# Minibinder mutants against inosine-5-monophosphate dehydrogenase

The target was inosine-5-monophosphate dehydrogenase from unclassified Candidatus Bathyarchaeota.

Target sequence (possibly a single domain): MLPAIDIIPDRRRKLGLTQNQLADLAGVSQSYIAKLEAGKIEPSYLKVKAIFEALDKIERRKEVSAAEIMTTDVISVQASATIQEAIETMRSHGFSQLPVMDGDKHVGGVSERTLLDQVLYPDDDTPPGRKRVREIMEEGFPQVSEDAPLSLLSSLLKYYPAVLVQKKGKVVGIVTKADLLGTIG

Starting minibinder, 63 residues: MMTIEEIKEEAKELSKEYFEYKKNNPHATPSPFSSDEPGDPRFRRMTRRIRSLLLELILRMSA

Modelled complex:
Amino acid sequence: MLPAIDIIPDRRRKLGLTQNQLADLAGVSQSYIAKLEAGKIEPSYLKVKAIFEALDKIERRKEVSAAEIMTTDVISVQASATIQEAIETMRSHGFSQLPVMDGDKHVGGVSERTLLDQVLYPDDDTPPGRKRVREIMEEGFPQVSEDAPLSLLSSLLKYYPAVLVQKKGKVVGIVTKADLLGTIG
Amino acid sequence: MMTIEEIKEEAKELSKEYFEYKKNNPHATPSPFSSDEPGDPRFRRMTRRIRSLLLELILRMSA
Repeated sequence: MLPAIDIIPDRRRKLGLTQNQLADLAGVSQSYIAKLEAGKIEPSYLKVKAIFEALDKIERRKEVSAAEIMTTDVISVQASATIQEAIETMRSHGFSQLPVMDGDKHVGGVSERTLLDQVLYPDDDTPPGRKRVREIMEEGFPQVSEDAPLSLLSSLLKYYPAVLVQKKGKVVGIVTKADLLGTIG
Repeated sequence: MMTIEEIKEEAKELSKEYFEYKKNNPHATPSPFSSDEPGDPRFRRMTRRIRSLLLELILRMSA
């Protein structure tokens, strides 16, 4: 069930594509696109389907991006910080998890469960006040580029409480389920 | 003034209750990255107490 073929020229132009660019993406000749848009050929189902699939693929790349919905004030803790500093940051912001950073780079995660386990059920004799976040941190949160689409963010947020947004290896934002809901509401 | 062992015992009991509550009430607990406090006052009291106990244990056991 394909859309009407007479919408193809307008959809192509809105996406900023030349006829040659659309032909390349769809695996057809430029002359086929030109004749189709001029109404001068009988359309092939498979070729028209490939054209619509190419248009849909490009439109998906222009979906709302992570950069457009992210929170830029990322509350985190340094790997060099003490676990006391991590708890104080959790307490002051009302958070139960924090991303762990080494400078601007994401290197791990820490949660209340991690901290409780280390203090109540230690696996060595190290005093808890001497423990650093790097010594007890867990695997971090998923990271995406700032142009990541909503569909990727939605998939990751089924399994993680947050997704970090990075640019050139530097964390620049955070996305939660609440950020996604604000996009659709 | 509670001893270190008394604080540990309270924290162990409270952490069991806290994680059991989160397991049984996944929609009533806050996002781990929300600045808004949860609407459930029992959960808020548990959260504040756990963090208080952890800080006190870390400080006392640092010596």

All structures and binding effects described here were predicted by computation, not measured.

## F19K and I58S

Together, F19K and I58S greatly weakened predicted binding. In the starting binder, Phe19 on helix 1 lay against target Arg113 and Leu116, while Ile58 on helix 2 touched target Ile83, Gln84, Val119 and Pro128. The mutant could not be placed reliably on the target. Making both hydrophobic residues polar probably cost packing, though their effects could not be separated. The starting design remained the running best.

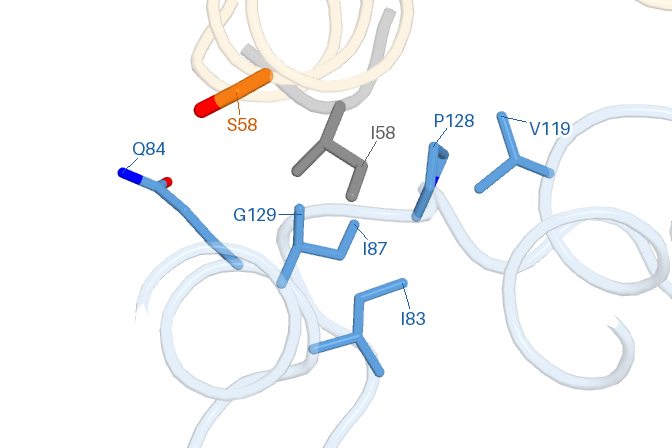
I58S overlaid on the earlier pose, with the old side chain in gray, the new one in orange and target residues, including Ile83, Gln84 and Val119, in blue. Throughout, dashed lines are the polar contacts of just the one model drawn; only those that persist from model to model count as bonds in the text.

## I58E

With I58E, modelled binding appeared diminished, and the mutation was dropped. No dependable pose emerged for this mutant. Binder Ile58 had sat among mostly nonpolar target residues, where a glutamate would probably have to shed water without finding a positive partner.

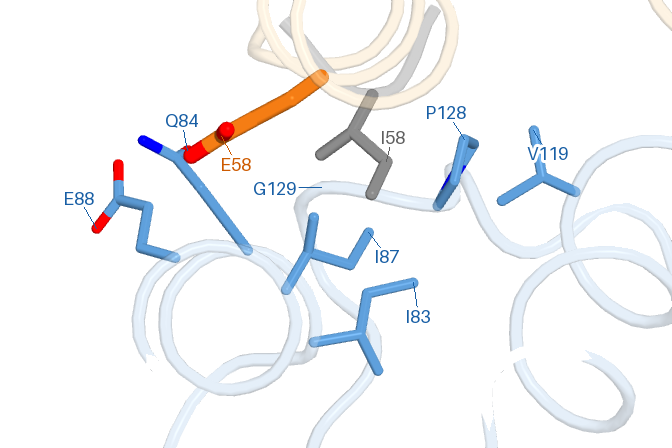
I58E overlaid on the earlier pose, near target Ile83, Gln84, Glu88 and Val119.

## K8E and I58A

The binder was altered by K8E and I58A, and its predicted grip tightened greatly. Binder residue 8 only grazed target Leu120, before and after. Ala58 kept the contact with target Gln84 but no longer reached Ile83, Val119 or Pro128. Elsewhere, binder Leu59 met target Gln84, and binder Lys22 formed a salt bridge with target Glu112. Binder Arg51 also settled against Glu112, giving up its contact with target Arg91 and its hydrogen bond to the Phe95 backbone.

The small, helix-friendly alanine may have let helix 2 seat differently, but neither mutation was tested alone. This mutant became the running best.

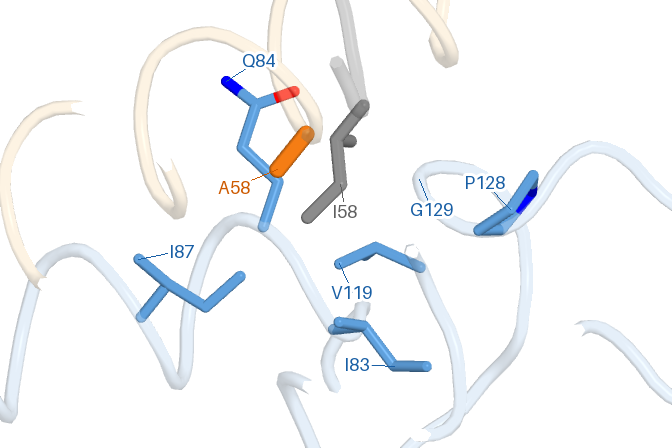
I58A among target Ile83, Gln84, Val119 and Pro128.

## A11L and K12R

The mutant carrying A11L and K12R was predicted to be strongly affinity-lowering and was set aside. Both binder positions still touched target Leu120, but Arg12 lacked the lysine's contact with target Tyr121. Target Glu112 lost its packing with binder Tyr18 and its salt bridge with binder Lys22. New contacts, from binder Glu8 to target Leu120 and from binder Arg51 to target Arg91 and Gly94, did not compensate. Added bulk near Leu120 may have nudged helix 1 out of position.

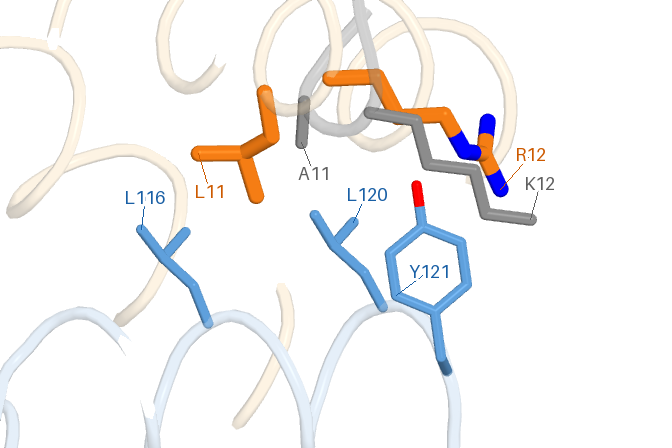
A11L and K12R beside target Leu116, Leu120 and Tyr121.

## P32L and F33E

P32L with F33E sharply weakened computed binding, so neither was kept. In the running best, Pro32 in the binder's loop made backbone hydrogen bonds with target Ser96 and Gln97. Binder Phe33 nestled among target Gln97, Pro99, Phe141, Pro161, Ala162 and Ile174. The mutant had no trustworthy pose. A carboxylate would be expected to suit this largely hydrophobic pocket poorly, and removing the proline may also have made the loop floppier.

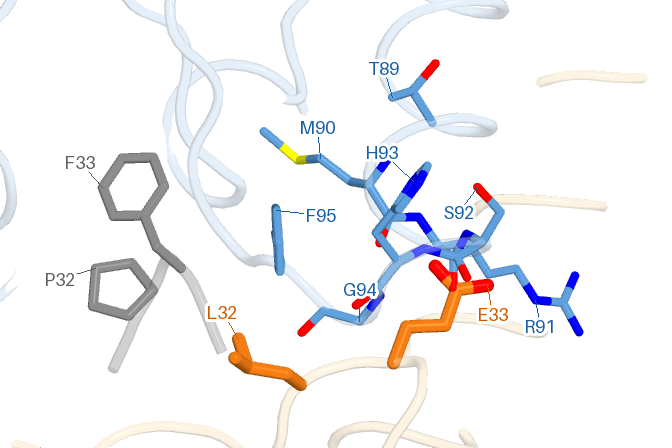
P32L and F33E overlaid on the earlier pose, near target residues Thr89 through Phe95.

## F33Q

In the presence of F33Q, predicted binding appeared greatly diminished, and the running best stood. The binder's placement became uncertain even though its Pro32 was intact and no charge had been added. This suggested that the target pocket needed the large nonpolar surface of the phenyl ring, which a polar amide could not supply.

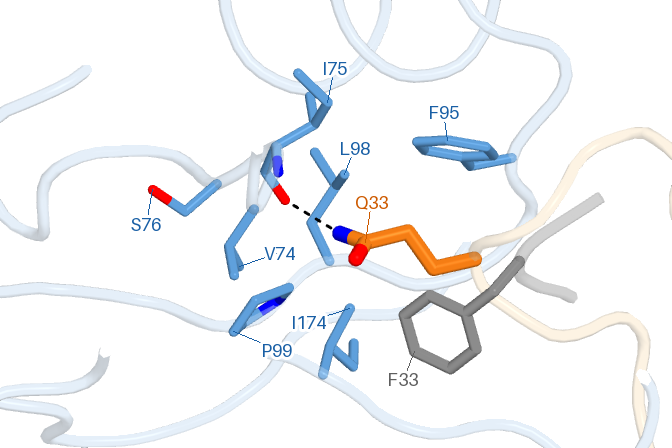
F33Q with target Phe95, Leu98, Pro99 and Ile174.

## F19N

Changing the binder by F19N loosened its modelled grip considerably, and the mutation was discarded. Binder Phe19 had covered target Arg113 and Leu116, whereas the mutant gave no reliable complex. An aromatic ring can pack against both a leucine and the long side chain of an arginine, and asparagine was probably too short and polar to do so.

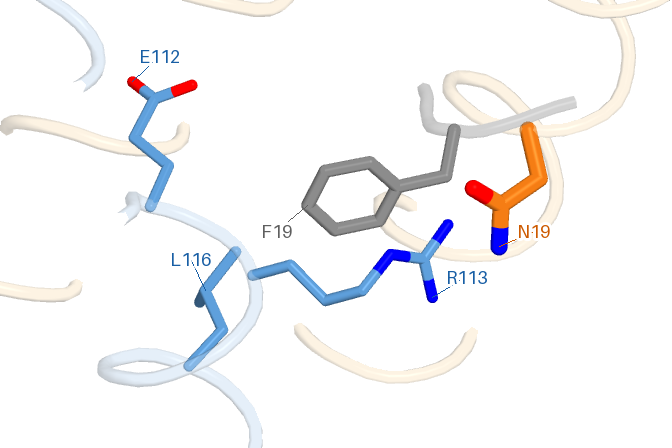
F19N overlaid on the earlier pose, beside target Glu112, Arg113 and Leu116.

## D36E

D36E was classed as affinity-enhancing in the prediction. This position in the binder's loop made no lasting contact with the target as either aspartate or glutamate, so the contacts did not explain the gain. The mutation, which kept the charge and added one methylene group, joined K8E and I58A in the running best.

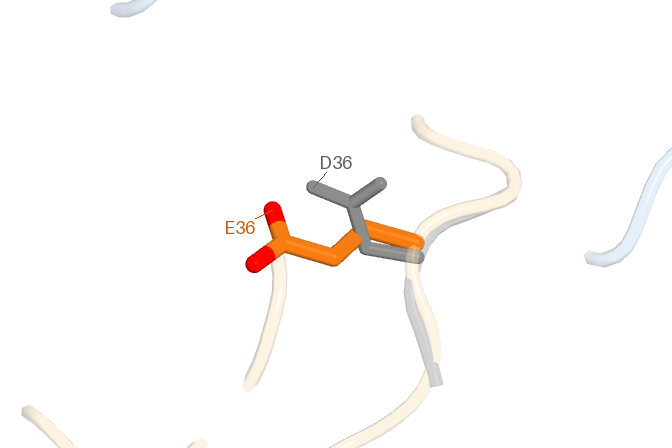
D36E, with no target residue close enough to be drawn.

## Y18R and L57F

Y18R and L57F together weakened predicted binding severely and were not retained. Binder Tyr18 had hydrogen-bonded to and rested against target Glu112, and binder Leu57 had touched target Val119. Although arginine could in principle pair with that glutamate, no convincing pose was found. The loss of the tyrosine's fit, crowding by the new phenyl ring, or both may have been responsible.

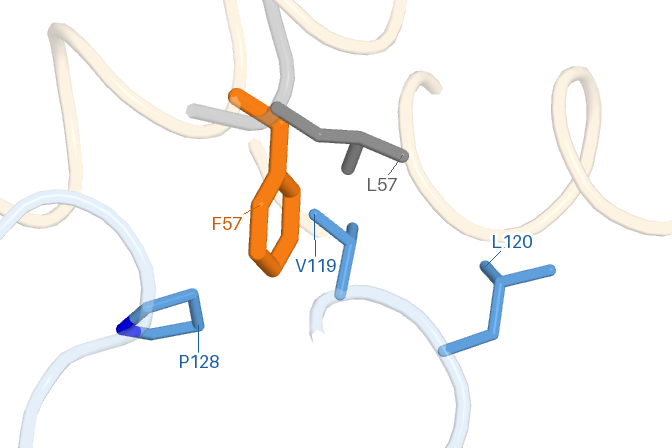
L57F near target Val119, Leu120 and Pro128.

## K12R and F19K

With K12R and F19K present, computed binding appeared much reduced, leaving the running best unchanged. Binder Lys12 had lain against target Leu120 and Tyr121, and binder Phe19 against target Glu112, Arg113 and Leu116. The mutant's contacts could not be assigned with confidence. Given the F19N result, losing the ring was a plausible cause, though K12R may have contributed.

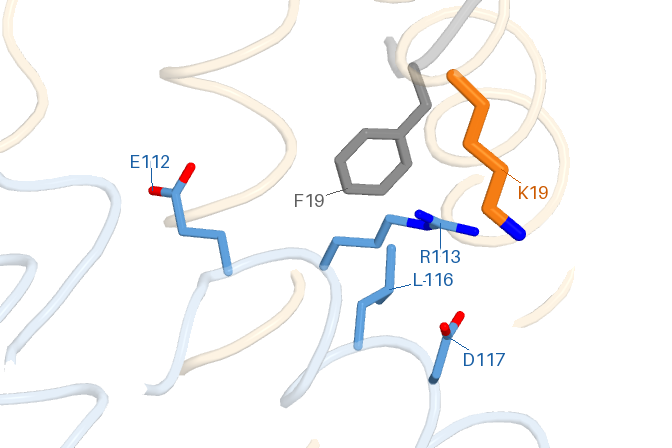
F19K with target Glu112, Arg113, Leu116 and Asp117.

## F33N and S34E

The binder received F33N and S34E, and its predicted hold became far looser. Its Phe33 had filled the pocket around target Pro99, Phe141 and Ile174, while its Ser34 only brushed target Gly94 and Phe95. The mutant lacked a well-defined pose and was dropped. As with F33Q, an amide probably could not stand in for the ring; the share due to S34E was unknown.

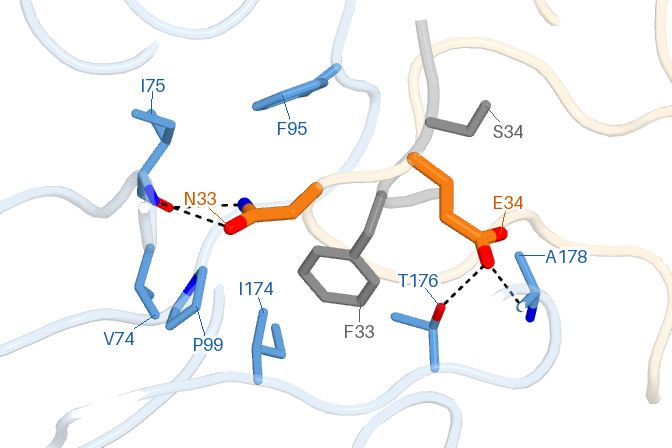
F33N and S34E with target Phe95, Pro99, Ile174 and Thr176.

## F33I and L57P

The combination of F33I and L57P was computed to be strongly affinity-lowering and was not carried forward. No credible complex resulted. Isoleucine kept binder position 33 hydrophobic, but its branched shape may have fitted the pocket less well than a flat ring. Proline, which lacks a backbone amide hydrogen, could also have distorted helix 2 where Leu57 had met target Val119.

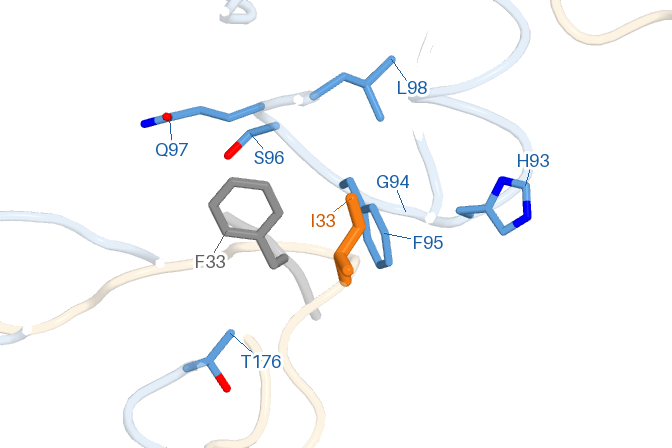
F33I overlaid on the earlier pose, near target Phe95, Ser96, Gln97 and Thr176.

## S52L and A58D

S52L and A58D greatly weakened modelled binding, and both were rejected. Binder Ser52 had scarcely reached target Arg91, and binder Ala58 had sat against target Gln84. The mutant could not be positioned with confidence. Echoing I58E, an acidic residue at position 58 may have been poorly accommodated, although S52L could not be ruled out.

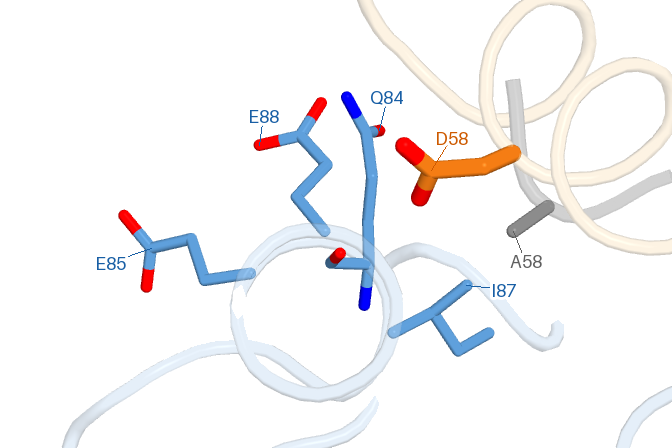
A58D overlaid on the earlier pose, beside target Gln84, Glu85, Ile87 and Glu88.

## E8K and L59V

In the presence of E8K and L59V, predicted binding appeared enhanced. The restored binder Lys8 leaned on target Leu120, which Glu8 had only grazed, and binder Val59 kept the leucine's contact with target Gln84. Lysine's longer hydrocarbon stem may have covered Leu120 better, but it had hardly touched that residue in the starting design, and neither mutation was isolated. This mutant became the running best.

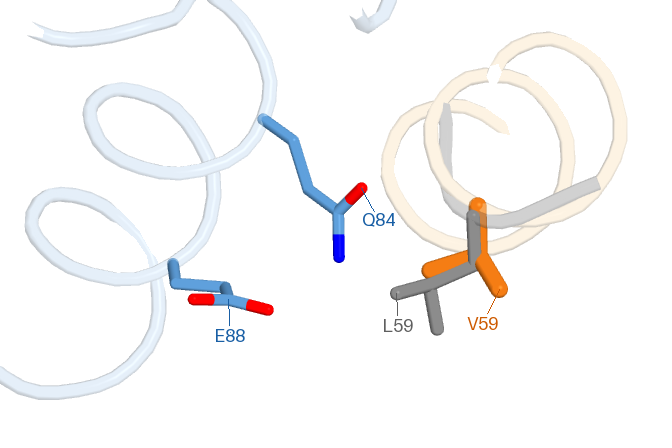
L59V beside target Gln84 and Glu88.

## K8I and F19V

The binder was altered by K8I and F19V, which greatly loosened its computed grip, so both were dropped. Its Lys8 had contacted target Leu120, and its Phe19 target Arg113 and Leu116. No reliable pose remained, although both replacements were hydrophobic. Valine may have been too small to replace the ring, and both new residues were beta-branched, a shape less favorable in helices.

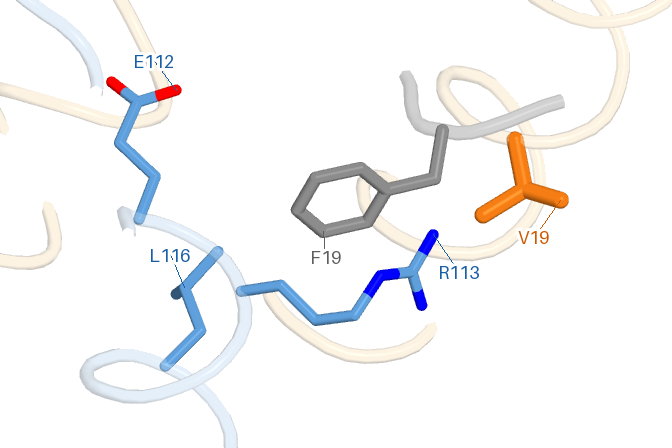
F19V overlaid on the earlier pose, beside target Glu112, Arg113 and Leu116.

## The final design

The best design overall came from the E8K and L59V mutant. With position 8 back to lysine, it differed from the start by D36E, I58A and L59V. It was predicted to bind far better than the starting design, with a confidently modelled interface.

Final sequence: MMTIEEIKEEAKELSKEYFEYKKNNPHATPSPFSSEEPGDPRFRRMTRRIRSLLLELAVRMSA

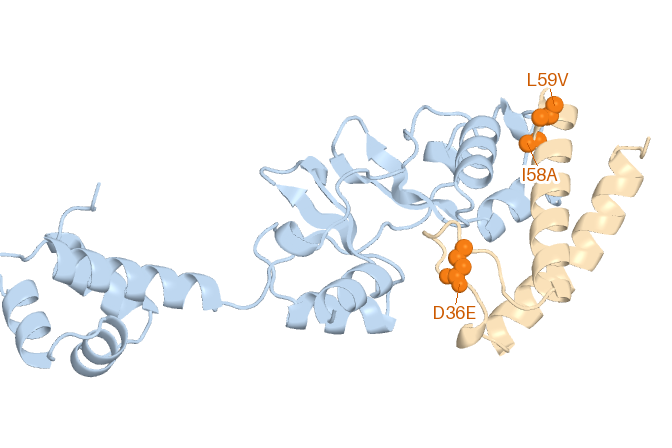
The whole final complex, with the target in pale blue, the binder in pale orange and the side chains changed by D36E, I58A and L59V as orange spheres.

## What this target wants from a binder

The predictions favored two phenylalanines on the binder: Phe33 in the pocket lined by target Phe141, Pro161, Ala162 and Ile174, and Phe19 over target Arg113 and Leu116. Every mutant that replaced either fared far worse, including a single mutation at each.

In the favored design, nonpolar binder Ile50, Leu54, Leu55 and Leu57 covered the patch formed by target Ile87, Leu116 and Val119, while binder Lys8, Ala11 and Lys12 surrounded target Leu120. Binder Tyr18 and Arg51 gave target Glu112 a hydrogen bond and a salt bridge, binder Pro32 bonded backbone to backbone with target Ser96, and binder Ser62 hydrogen-bonded to target Gln84 and Gly129. None of these positions was tested alone.

Near target Gln84, the predictions favored a small alanine at binder position 58 and valine at 59, though each arrived with a second mutation. They also preferred glutamate to aspartate at 36, for no evident reason. They argued against polar residues at 19 or 33 and acidic ones at 58 and, on the weaker evidence of paired mutations, against extra bulk at 11 and 12, arginine at 18, and phenylalanine or proline at 57.